A phenylalanine on a β-strand was the most distinctive residue of this site on the target, a PepSY domain-containing protein from Bdellovibrionota (the sequence may cover just one domain). The binder was a 91-residue helical miniprotein. All structures were computed, and effects on binding were inferred from those models rather than measured.

Target sequence: MKKVIIGSLLFASSLALAAKSADMASKFVPNSKVVHETSKEVKMQTDHGSLIDIEFGMDGAFNEASGTNVDKDVFNPPDKMLTLKDAVAAAKKAGKNPVGKWSLEKGTLTGWAYEFQGFENGKEMEYVIDAKSGELKKAKKD

Starting binder: SKVMKLKKQIFKYMIKIEELLEELEKANVLPEKVKKLQKEFEEIAKEFIEKYGKLDEEQLEQFLIDLNNIKAQLEFLIDLAEKVEEEEEEQ

In silico complex, binder last:
Amino acid sequence: MKKVIIGSLLFASSLALAAKSADMASKFVPNSKVVHETSKEVKMQTDHGSLIDIEFGMDGAFNEASGTNVDKDVFNPPDKMLTLKDAVAAAKKAGKNPVGKWSLEKGTLTGWAYEFQGFENGKEMEYVIDAKSGELKKAKKD
Amino acid sequence: SKVMKLKKQIFKYMIKIEELLEELEKANVLPEKVKKLQKEFEEIAKEFIEKYGKLDEEQLEQFLIDLNNIKAQLEFLIDLAEKVEEEEEEQ
């Protein structure tokens, strides 16, 4: 019984990890389908046609998300972090208007933070929102 | 003038979008999405040209935002196409 082929077990474990990543990504991004996946990265297309990328670390934990339509995308990160909708609302409360692409990742100095793009008088801007508090941490010309 | 700066920036975005679409034509990744983005771009470009001399700063900024949103989606698709190509070369 313990003579099961080791190669088959290793392949099954890789497939199980990839399936777990896709399942987790689908929970973070409801109403979407997987268009490309590896064990560490899942690219999704939403029902409104937008494109979202979810990355996982070596331990299988959520590592990064990014999307292409801040106005229509729905993204619910792991607990304790603001949803995309709430992070956008926090930026707007601080007087900033996110457009287009967005990301969520952990920075060395910032901790977990959303990064947004914006335009002010034709100038391309970067906005950084703390993913737990909603505090505007940075607004600078990109 | 601020209006002319915005118009120059819009043309720069339009040129970049044309380059990305040309590259994606060769890649055959999510072709219906690429066609939809191309149609959206063509509609925006047509409207910009039709209204060229009649646009204020707020309207021009909205064109820039709309083009930037298309550009972001095309850049994502380029990354996808590169990832698919890399997997095929490893086989």
């Amino acid at each position: 019984m313990k003579k099961v082929i080791i190669g088959s077990l290793l392949f099954a474990s890789s497939l199980a990890l990839a399936a777990k990543s896709a399942d987790m990504a689908s929970k973070f991004v409801p109403n979407s389908k997987v268009v490309h996946e590896t064990s560490k990265e899942v690219k999704m297309q939403t029902d409104h046609g937008s494109l979202i990328d979810i990355e996982f670390g070596m331990d299988g934990a959520f590592n990064e998300a990014s999307g292409t339509n801040v106005d229509k995308d729905v993204f619910n990160p792991p607990d304790k972090m603001l949803t995309l909708k709430d992070a956008v609302a926090a930026a707007k409360k601080a007087g900033k208007n996110p457009v287009g692409k967005w990301s969520l990742e952990k920075g060395t100095l910032t901790g977990w933070a959303y990064e947004f793009q914006g335009f002010e008088n034709g100038k391309e801007m970067e906005y950084v929102i703390d993913a737990k508090s909603g505090e505007l941490k940075k607004a600078k010309k990109d | 003038s601020k209006v002319m700066k915005l118009k120059k920036q819009i043309f720069k975005y339009m040129i970049k979008i044309e380059e990305l679409l040309e590259e994606l034509e060769k890649a055959n990744v999510l072709p219906e999405k690429v066609k939809k983005l191309q149609k959206e771009f063509e509609e925006i470009a047509k409207e910009f040209i039709e209204k060229y001399g009649k646009l204020d700063e707020e309207q021009l900024e909205q064109f820039l935002i709309d083009l930037n949103n298309i550009k972001a989606q095309l850049e994502f698709l380029i990354d996808l196409a590169e990832k698919v190509e890399e997997e095929e070369e490893e086989q």

The binder's third helix lay across the site, from target Phe119 at one end to target His36 at the other. Each round introduced mutations into the parent, the best design up to that point.

## Round 1: positions 69 and 79

Binder asparagine 69 was mutated to glutamine and aspartate 79 to tyrosine. Asn69 had hydrogen-bonded to the target's Gly100 backbone, and Asp79 had formed a salt bridge with target Lys43. Predicted affinity was far lower, and the parent was kept. The variant could not be placed reliably on the target, so neither mutation could be singled out.

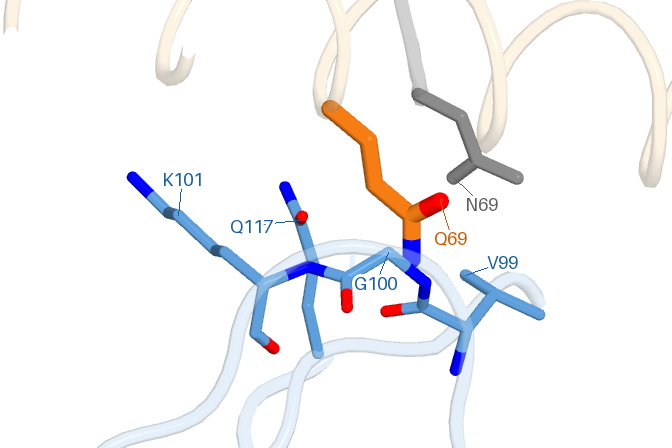
Asparagine 69 to glutamine, overlaid on the parent's pose near target Val99, Gly100, Lys101 and Gln117, with the old side chain gray, the new one orange and the target blue. In every panel, a dashed line is a polar contact in that particular model; some don't hold up in repeat predictions, and the text doesn't count them.

## Round 2: positions 9 and 72

Glutamine 9 to lysine was paired with alanine 72 to tyrosine. Binder Gln9 had grazed target Phe119, Gly122 and Glu124, while Ala72 had brushed target Thr68 and Lys101. The pair came out far behind in the prediction and was dropped. Again no dependable pose emerged. Tyrosine may have been too bulky for an alanine's place, but it was not tested alone.

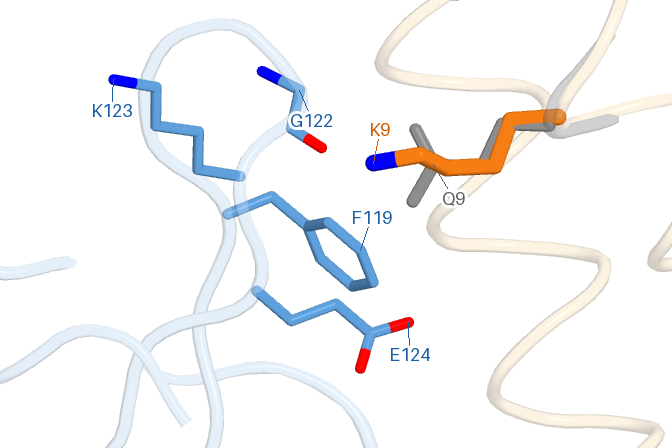
Glutamine 9 to lysine, overlaid on the parent's pose near target Phe119, Gly122 and Glu124.

## Round 3: positions 64 and 69

Leucine 64 to isoleucine accompanied asparagine 69 to glutamine, replacing binder residues that met target Phe119 and the Gly100 backbone, respectively. Predicted binding was reduced, and neither was kept. Ile64 still touched Phe119, but Gln69 bonded to the target's Thr68 backbone instead, and binder Asn68 lost its hydrogen bond to target Gln117. The longer amide may have disturbed this polar network, although isoleucine could have contributed.

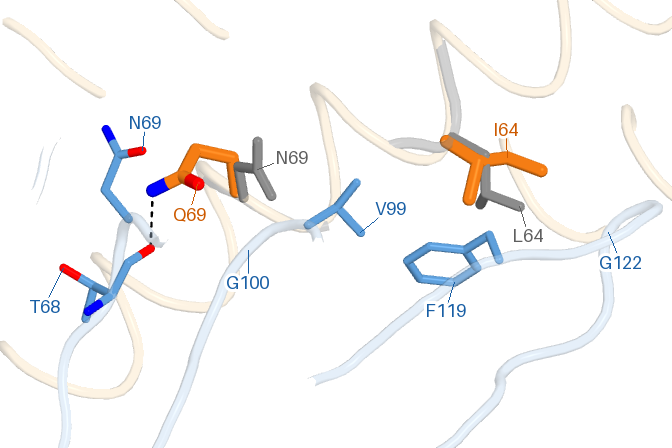
Asparagine 69 to glutamine and leucine 64 to isoleucine, with target Thr68, Gly100 and Phe119.

## Round 4: position 33

On the binder's second helix, lysine 33 was changed to arginine. The lysine had hydrogen-bonded to the target's Gly49 backbone. The mutation was expected to enhance affinity, and the variant became the parent. Arg33 bonded to the backbones of target His48 and Gly49 and lay against Gly49. Glycine leaves the backbone accessible, so closer packing there may have helped, as may new contacts made by binder Ala72 and Phe76.

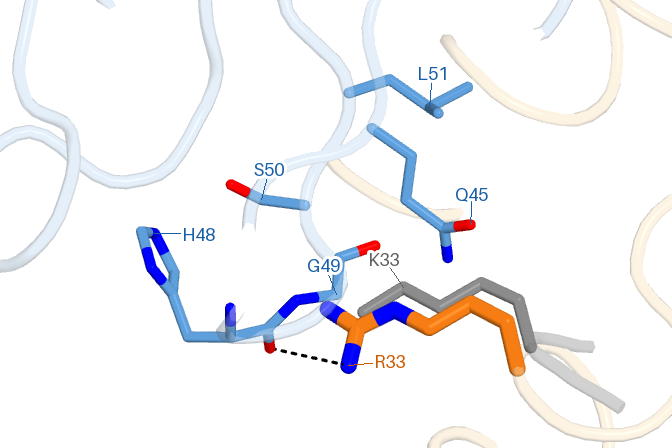
Lysine 33 to arginine, with target His48, Gly49 and Ser50.

## Round 5: positions 65 and 75

Isoleucine 65 to leucine was combined with glutamate 75 to leucine. Binder Ile65 had rested on target Val99 and Phe119, whereas Glu75 had only skimmed target Lys101. The combination was predicted to be strongly deleterious and was discarded. Leu65 kept both partners and Leu75 had no lasting contact, but binder Glu61 lost its hold on target Phe119 and Asn121. Altered packing at 65 might have displaced it, though the two mutations were not separated.

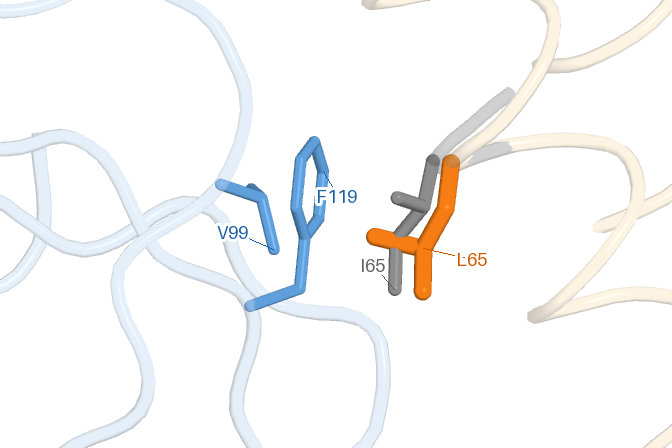
Isoleucine 65 to leucine, with target Val99 and Phe119.

## Round 6: position 30

Leucine 30, a binder loop residue lying against target Gln45, was mutated to methionine. Predicted affinity was lower, so leucine stayed. Met30 touched both Gln45 and target Leu51, and these contacts did not explain the decline.

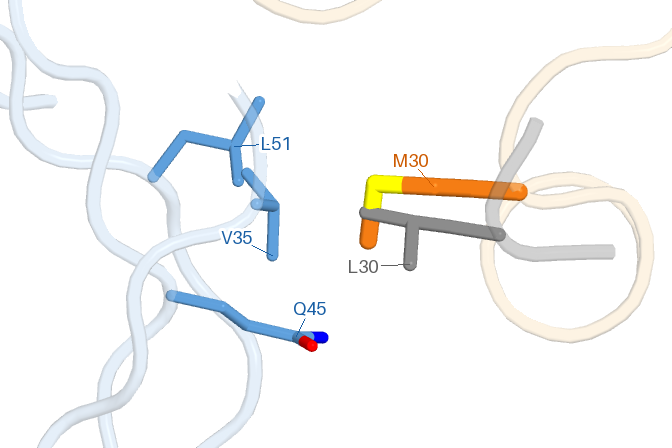
Leucine 30 to methionine, with target Val35, Gln45 and Leu51.

## Round 7: position 9

The mutation was glutamine 9 to arginine, at a first-helix position in slight contact with target Gly122. Predicted binding was essentially unchanged, and the parent stood. Arg9 gained a hydrogen bond to the Gly122 backbone and a salt bridge with target Glu124. Such peripheral polar contacts may only repay the cost of displacing water.

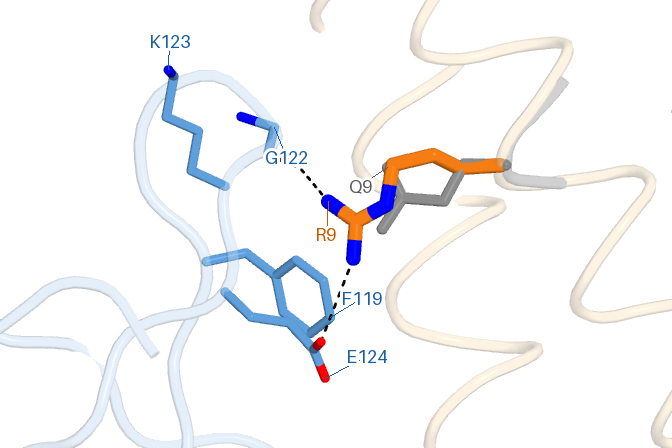
Glutamine 9 to arginine, with target Gly122 and Glu124.

## Round 8: positions 2 and 72

Lysine 2 to leucine came with alanine 72 to valine. Binder Lys2 had no persistent partner, and Ala72 by then sat against target Thr68 and Lys101. The variant came out ahead in the prediction, and both mutations were carried forward. Leu2 met target Asn121, Val72 added target Gly100 to its contacts, and binder Tyr13 settled against target Phe119. Extra nonpolar packing probably helped, but the credit could not be divided.

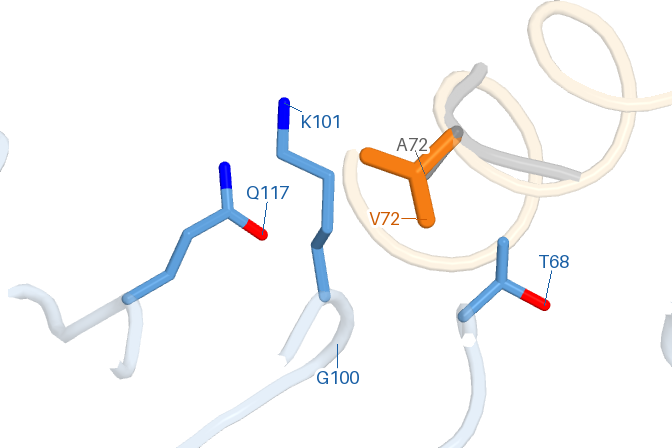
Alanine 72 to valine, with target Thr68, Gly100 and Lys101.

## Round 9: position 33

Binder arginine 33, which lay on target Gly49 and bonded to its backbone, was changed to tryptophan. This was predicted to be neutral, and arginine was retained. Trp33 kept the hydrogen bond and spread over target His48, Gly49 and Ser50, suggesting that an uncharged ring could cover this turn equally well.

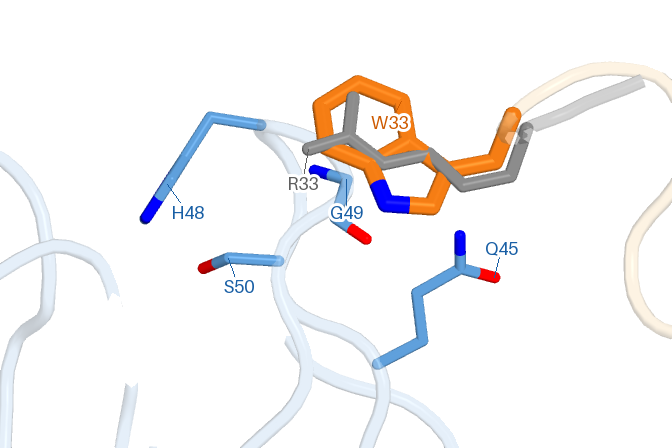
Arginine 33 to tryptophan, with target His48, Gly49 and Ser50.

## Round 10: position 2

Leucine 2 to methionine altered the binder's contact with target Asn121. Predicted affinity stayed about level, and Leu2 remained. Met2 hardly reached Asn121, so close packing there seemed to matter little.

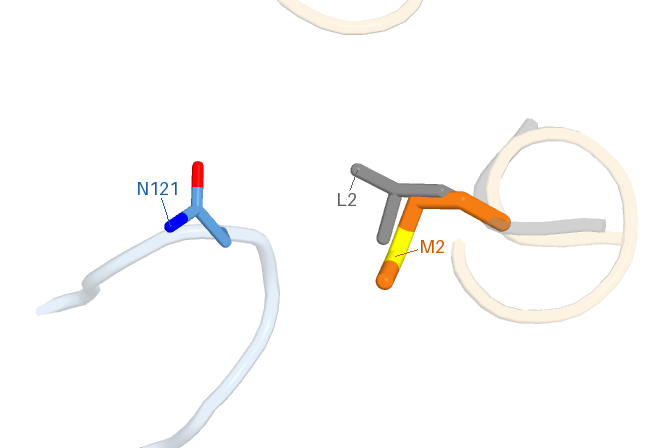
Leucine 2 to methionine, with target Asn121.

## Round 11: position 33

Arginine 33 to glutamate reversed the charge of the binder residue bonded to target Gly49. The variant drew level in the prediction and was not adopted. Glu33 lost the hydrogen bond but still lay against Gly49, while binder Lys36 bonded to the target's His48 backbone. Positive charge at 33 thus seemed dispensable. Arginine, tryptophan and glutamate all shared packing on Gly49, which lysine had lacked.

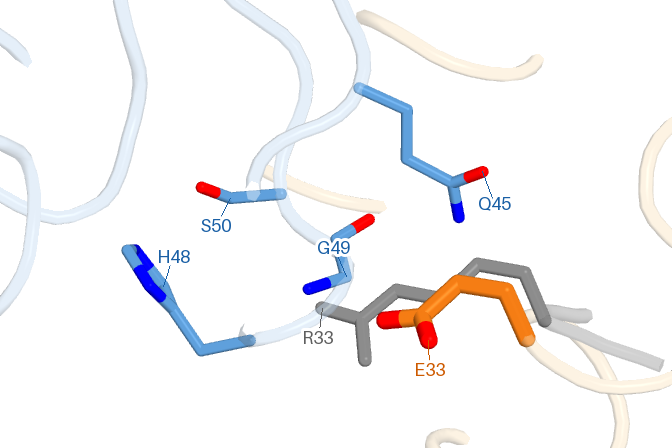
Arginine 33 to glutamate, with target His48, Gly49 and Ser50.

## Round 12: position 65

Binder isoleucine 65, seated on target Val99 and Phe119, was mutated to tyrosine. The change was expected to reduce affinity and was set aside. Tyr65 touched the same pair, but binder Glu61 lost contact with Phe119 and both hydrogen bonds to the target's Asn121 and Gly122 backbones. As in round 5, a different shape at 65 appeared to unseat its neighbour one helical turn away.

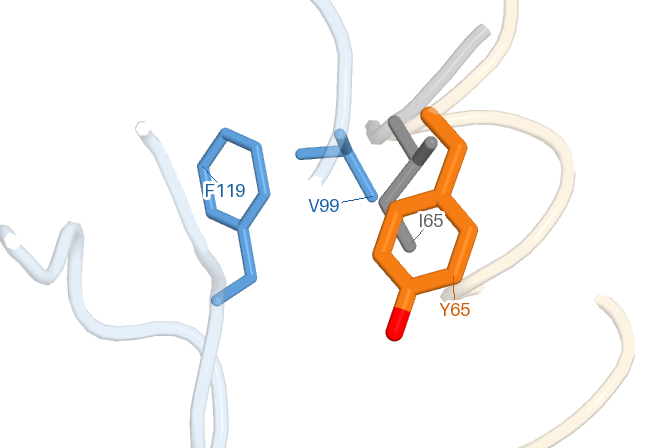
Isoleucine 65 to tyrosine, with target Val99 and Phe119.

## Round 13: positions 30 and 61

Leucine 30 to phenylalanine was made alongside glutamate 61 to threonine. Binder Leu30 had lightly touched target Gln45 and Leu51; Glu61 had leaned on target Phe119 and bonded to the Asn121 and Gly122 backbones. Predicted binding was sharply reduced, leaving the parent in place. Neither new residue held a stable contact. Threonine was probably too short to reach the target loop, although Phe30 may have shared responsibility.

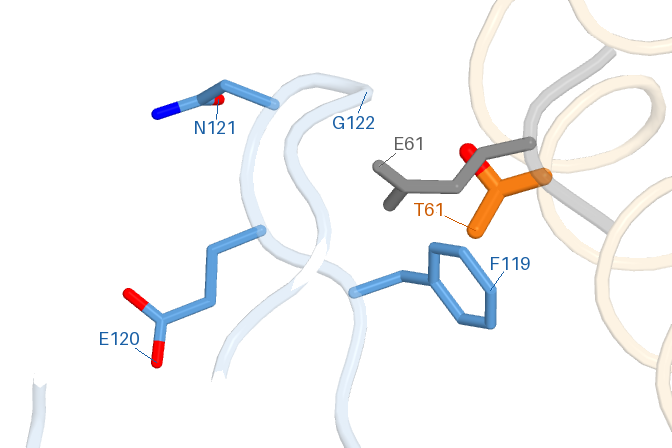
Glutamate 61 to threonine, with target Phe119, Asn121 and Gly122.

## Round 14: positions 79 and 83

Aspartate 79 to serine and lysine 83 to glycine replaced binder residues that formed salt bridges with target Lys43 and Glu41, respectively. Each had also been near like charges on the target. The variant came out behind in the prediction and was dropped. Ser79 hydrogen-bonded to Lys43, and Gly83 merely brushed target His36. Losing both bridges may have outweighed any relief of repulsion, and glycine also tends to destabilize helices.

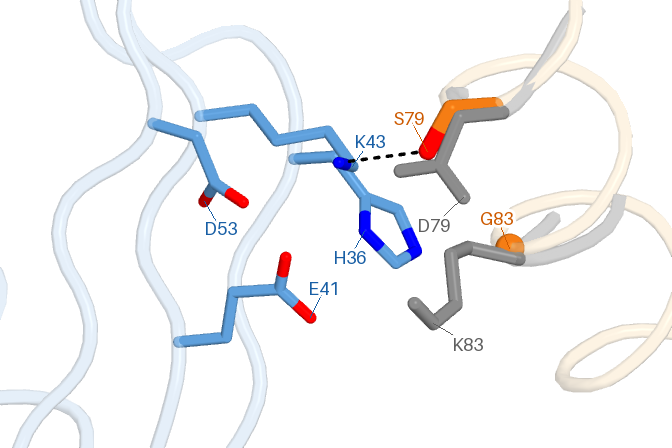
Lysine 83 to glycine and aspartate 79 to serine, with target His36, Glu41, Lys43 and Asp53.

## Round 15: positions 13 and 61

Tyrosine 13 to histidine was joined by glutamate 61 to aspartate. Both original binder residues had touched target Phe119, with Tyr13 also bonding to target Glu124 and Glu61 to the Asn121 and Gly122 backbones. The pair was predicted to be deleterious and was not kept. Both shorter side chains lost those bonds and only grazed Phe119, from which binder Ile65 also withdrew. Reach probably mattered, since keeping the charge at 61 did not preserve its contacts.

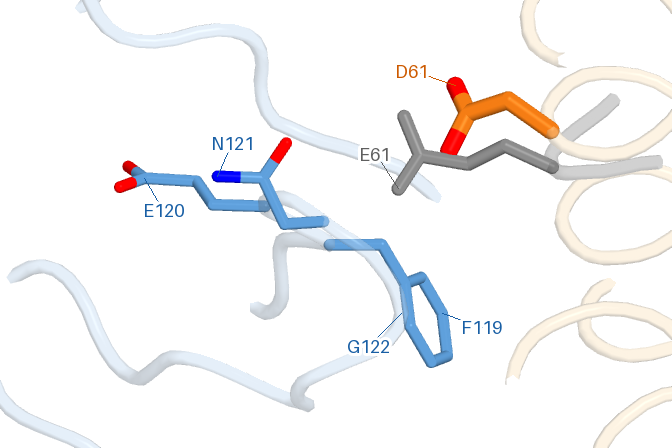
Glutamate 61 to aspartate, with target Phe119, Asn121 and Gly122.

## Round 16: position 77

Leucine 77, which rested on target Leu51, was changed to tyrosine in the binder. Predicted affinity was much the same, and the parent was retained. Tyr77 kept that contact and hydrogen-bonded to target Gln45 and the Gly49 backbone, while binder Arg33 lost its own bond to Gly49. The gains and the loss may have cancelled.

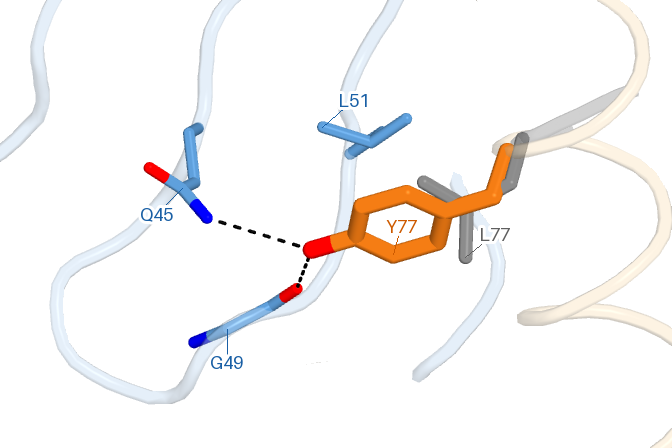
Leucine 77 to tyrosine, with target Gln45, Gly49 and Leu51.

## Round 17: positions 72 and 80

Valine 72 to threonine was tested with leucine 80 to valine. Binder Val72 had contacted target Thr68, Gly100 and Lys101, and Leu80 had covered target His36, Lys43 and Leu51. Predicted affinity was much lower, and both were discarded. Thr72 retained only Lys101, and Val80 only Lys43. A more polar side chain at one position and a shorter one at the other probably thinned the packing, in unknown proportions.

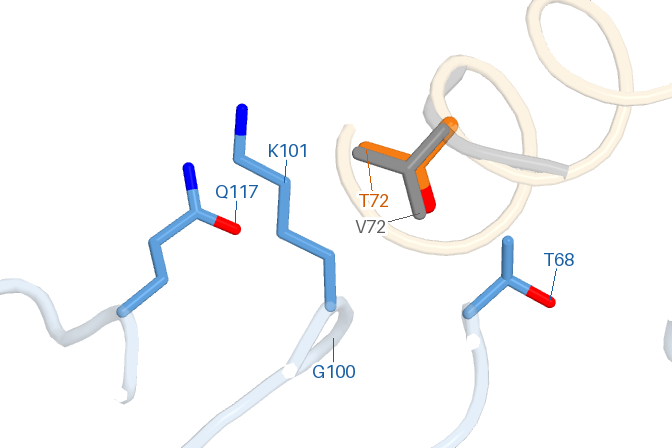
Valine 72 to threonine, with target Thr68, Gly100 and Lys101.

## The resulting design

The best design was the round 8 variant, carrying lysine 2 to leucine, lysine 33 to arginine and alanine 72 to valine. It came out far ahead of the start in the prediction, with a confidently modelled interface.

Final binder: SLVMKLKKQIFKYMIKIEELLEELEKANVLPERVKKLQKEFEEIAKEFIEKYGKLDEEQLEQFLIDLNNIKVQLEFLIDLAEKVEEEEEEQ

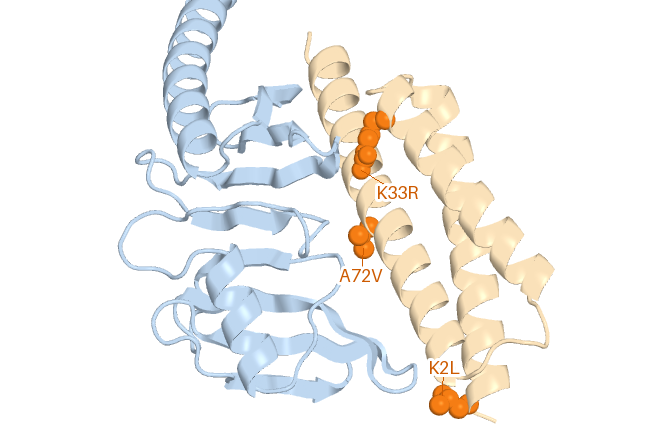
The final complex, with the target pale blue, the binder pale orange and the mutated side chains as orange spheres.

## What the predictions favored

The predictions favored enclosing target Phe119 with binder Tyr13, Glu61, Leu64, Ile65 and Asn68. Isoleucine suited 65, and glutamate at 61 had the length to reach the target's Asn121 and Gly122 backbones. Short amides at binder 68 and 69 bonded to target Gln117 and Gly100.

Further along, the models favored a compact nonpolar residue at 72 and leucine at 80. Binder Phe76, never mutated, covered the target strands from Leu51 to Thr68, and Asp79 and Lys83 complemented target Lys43 and Glu41. Position 33 accepted varied side chains that lay against target Gly49, while extra hydrogen bonds from 9 or 77 brought no predicted gain.

The clearest changes to avoid, each tested alone, were tyrosine at 65 and methionine at 30. On the weaker evidence of paired mutations, the predictions also disfavored shortening 13, 61 or 80, lengthening 69, placing a bulky or polar residue at 72, and removing the salt bridges at 79 and 83.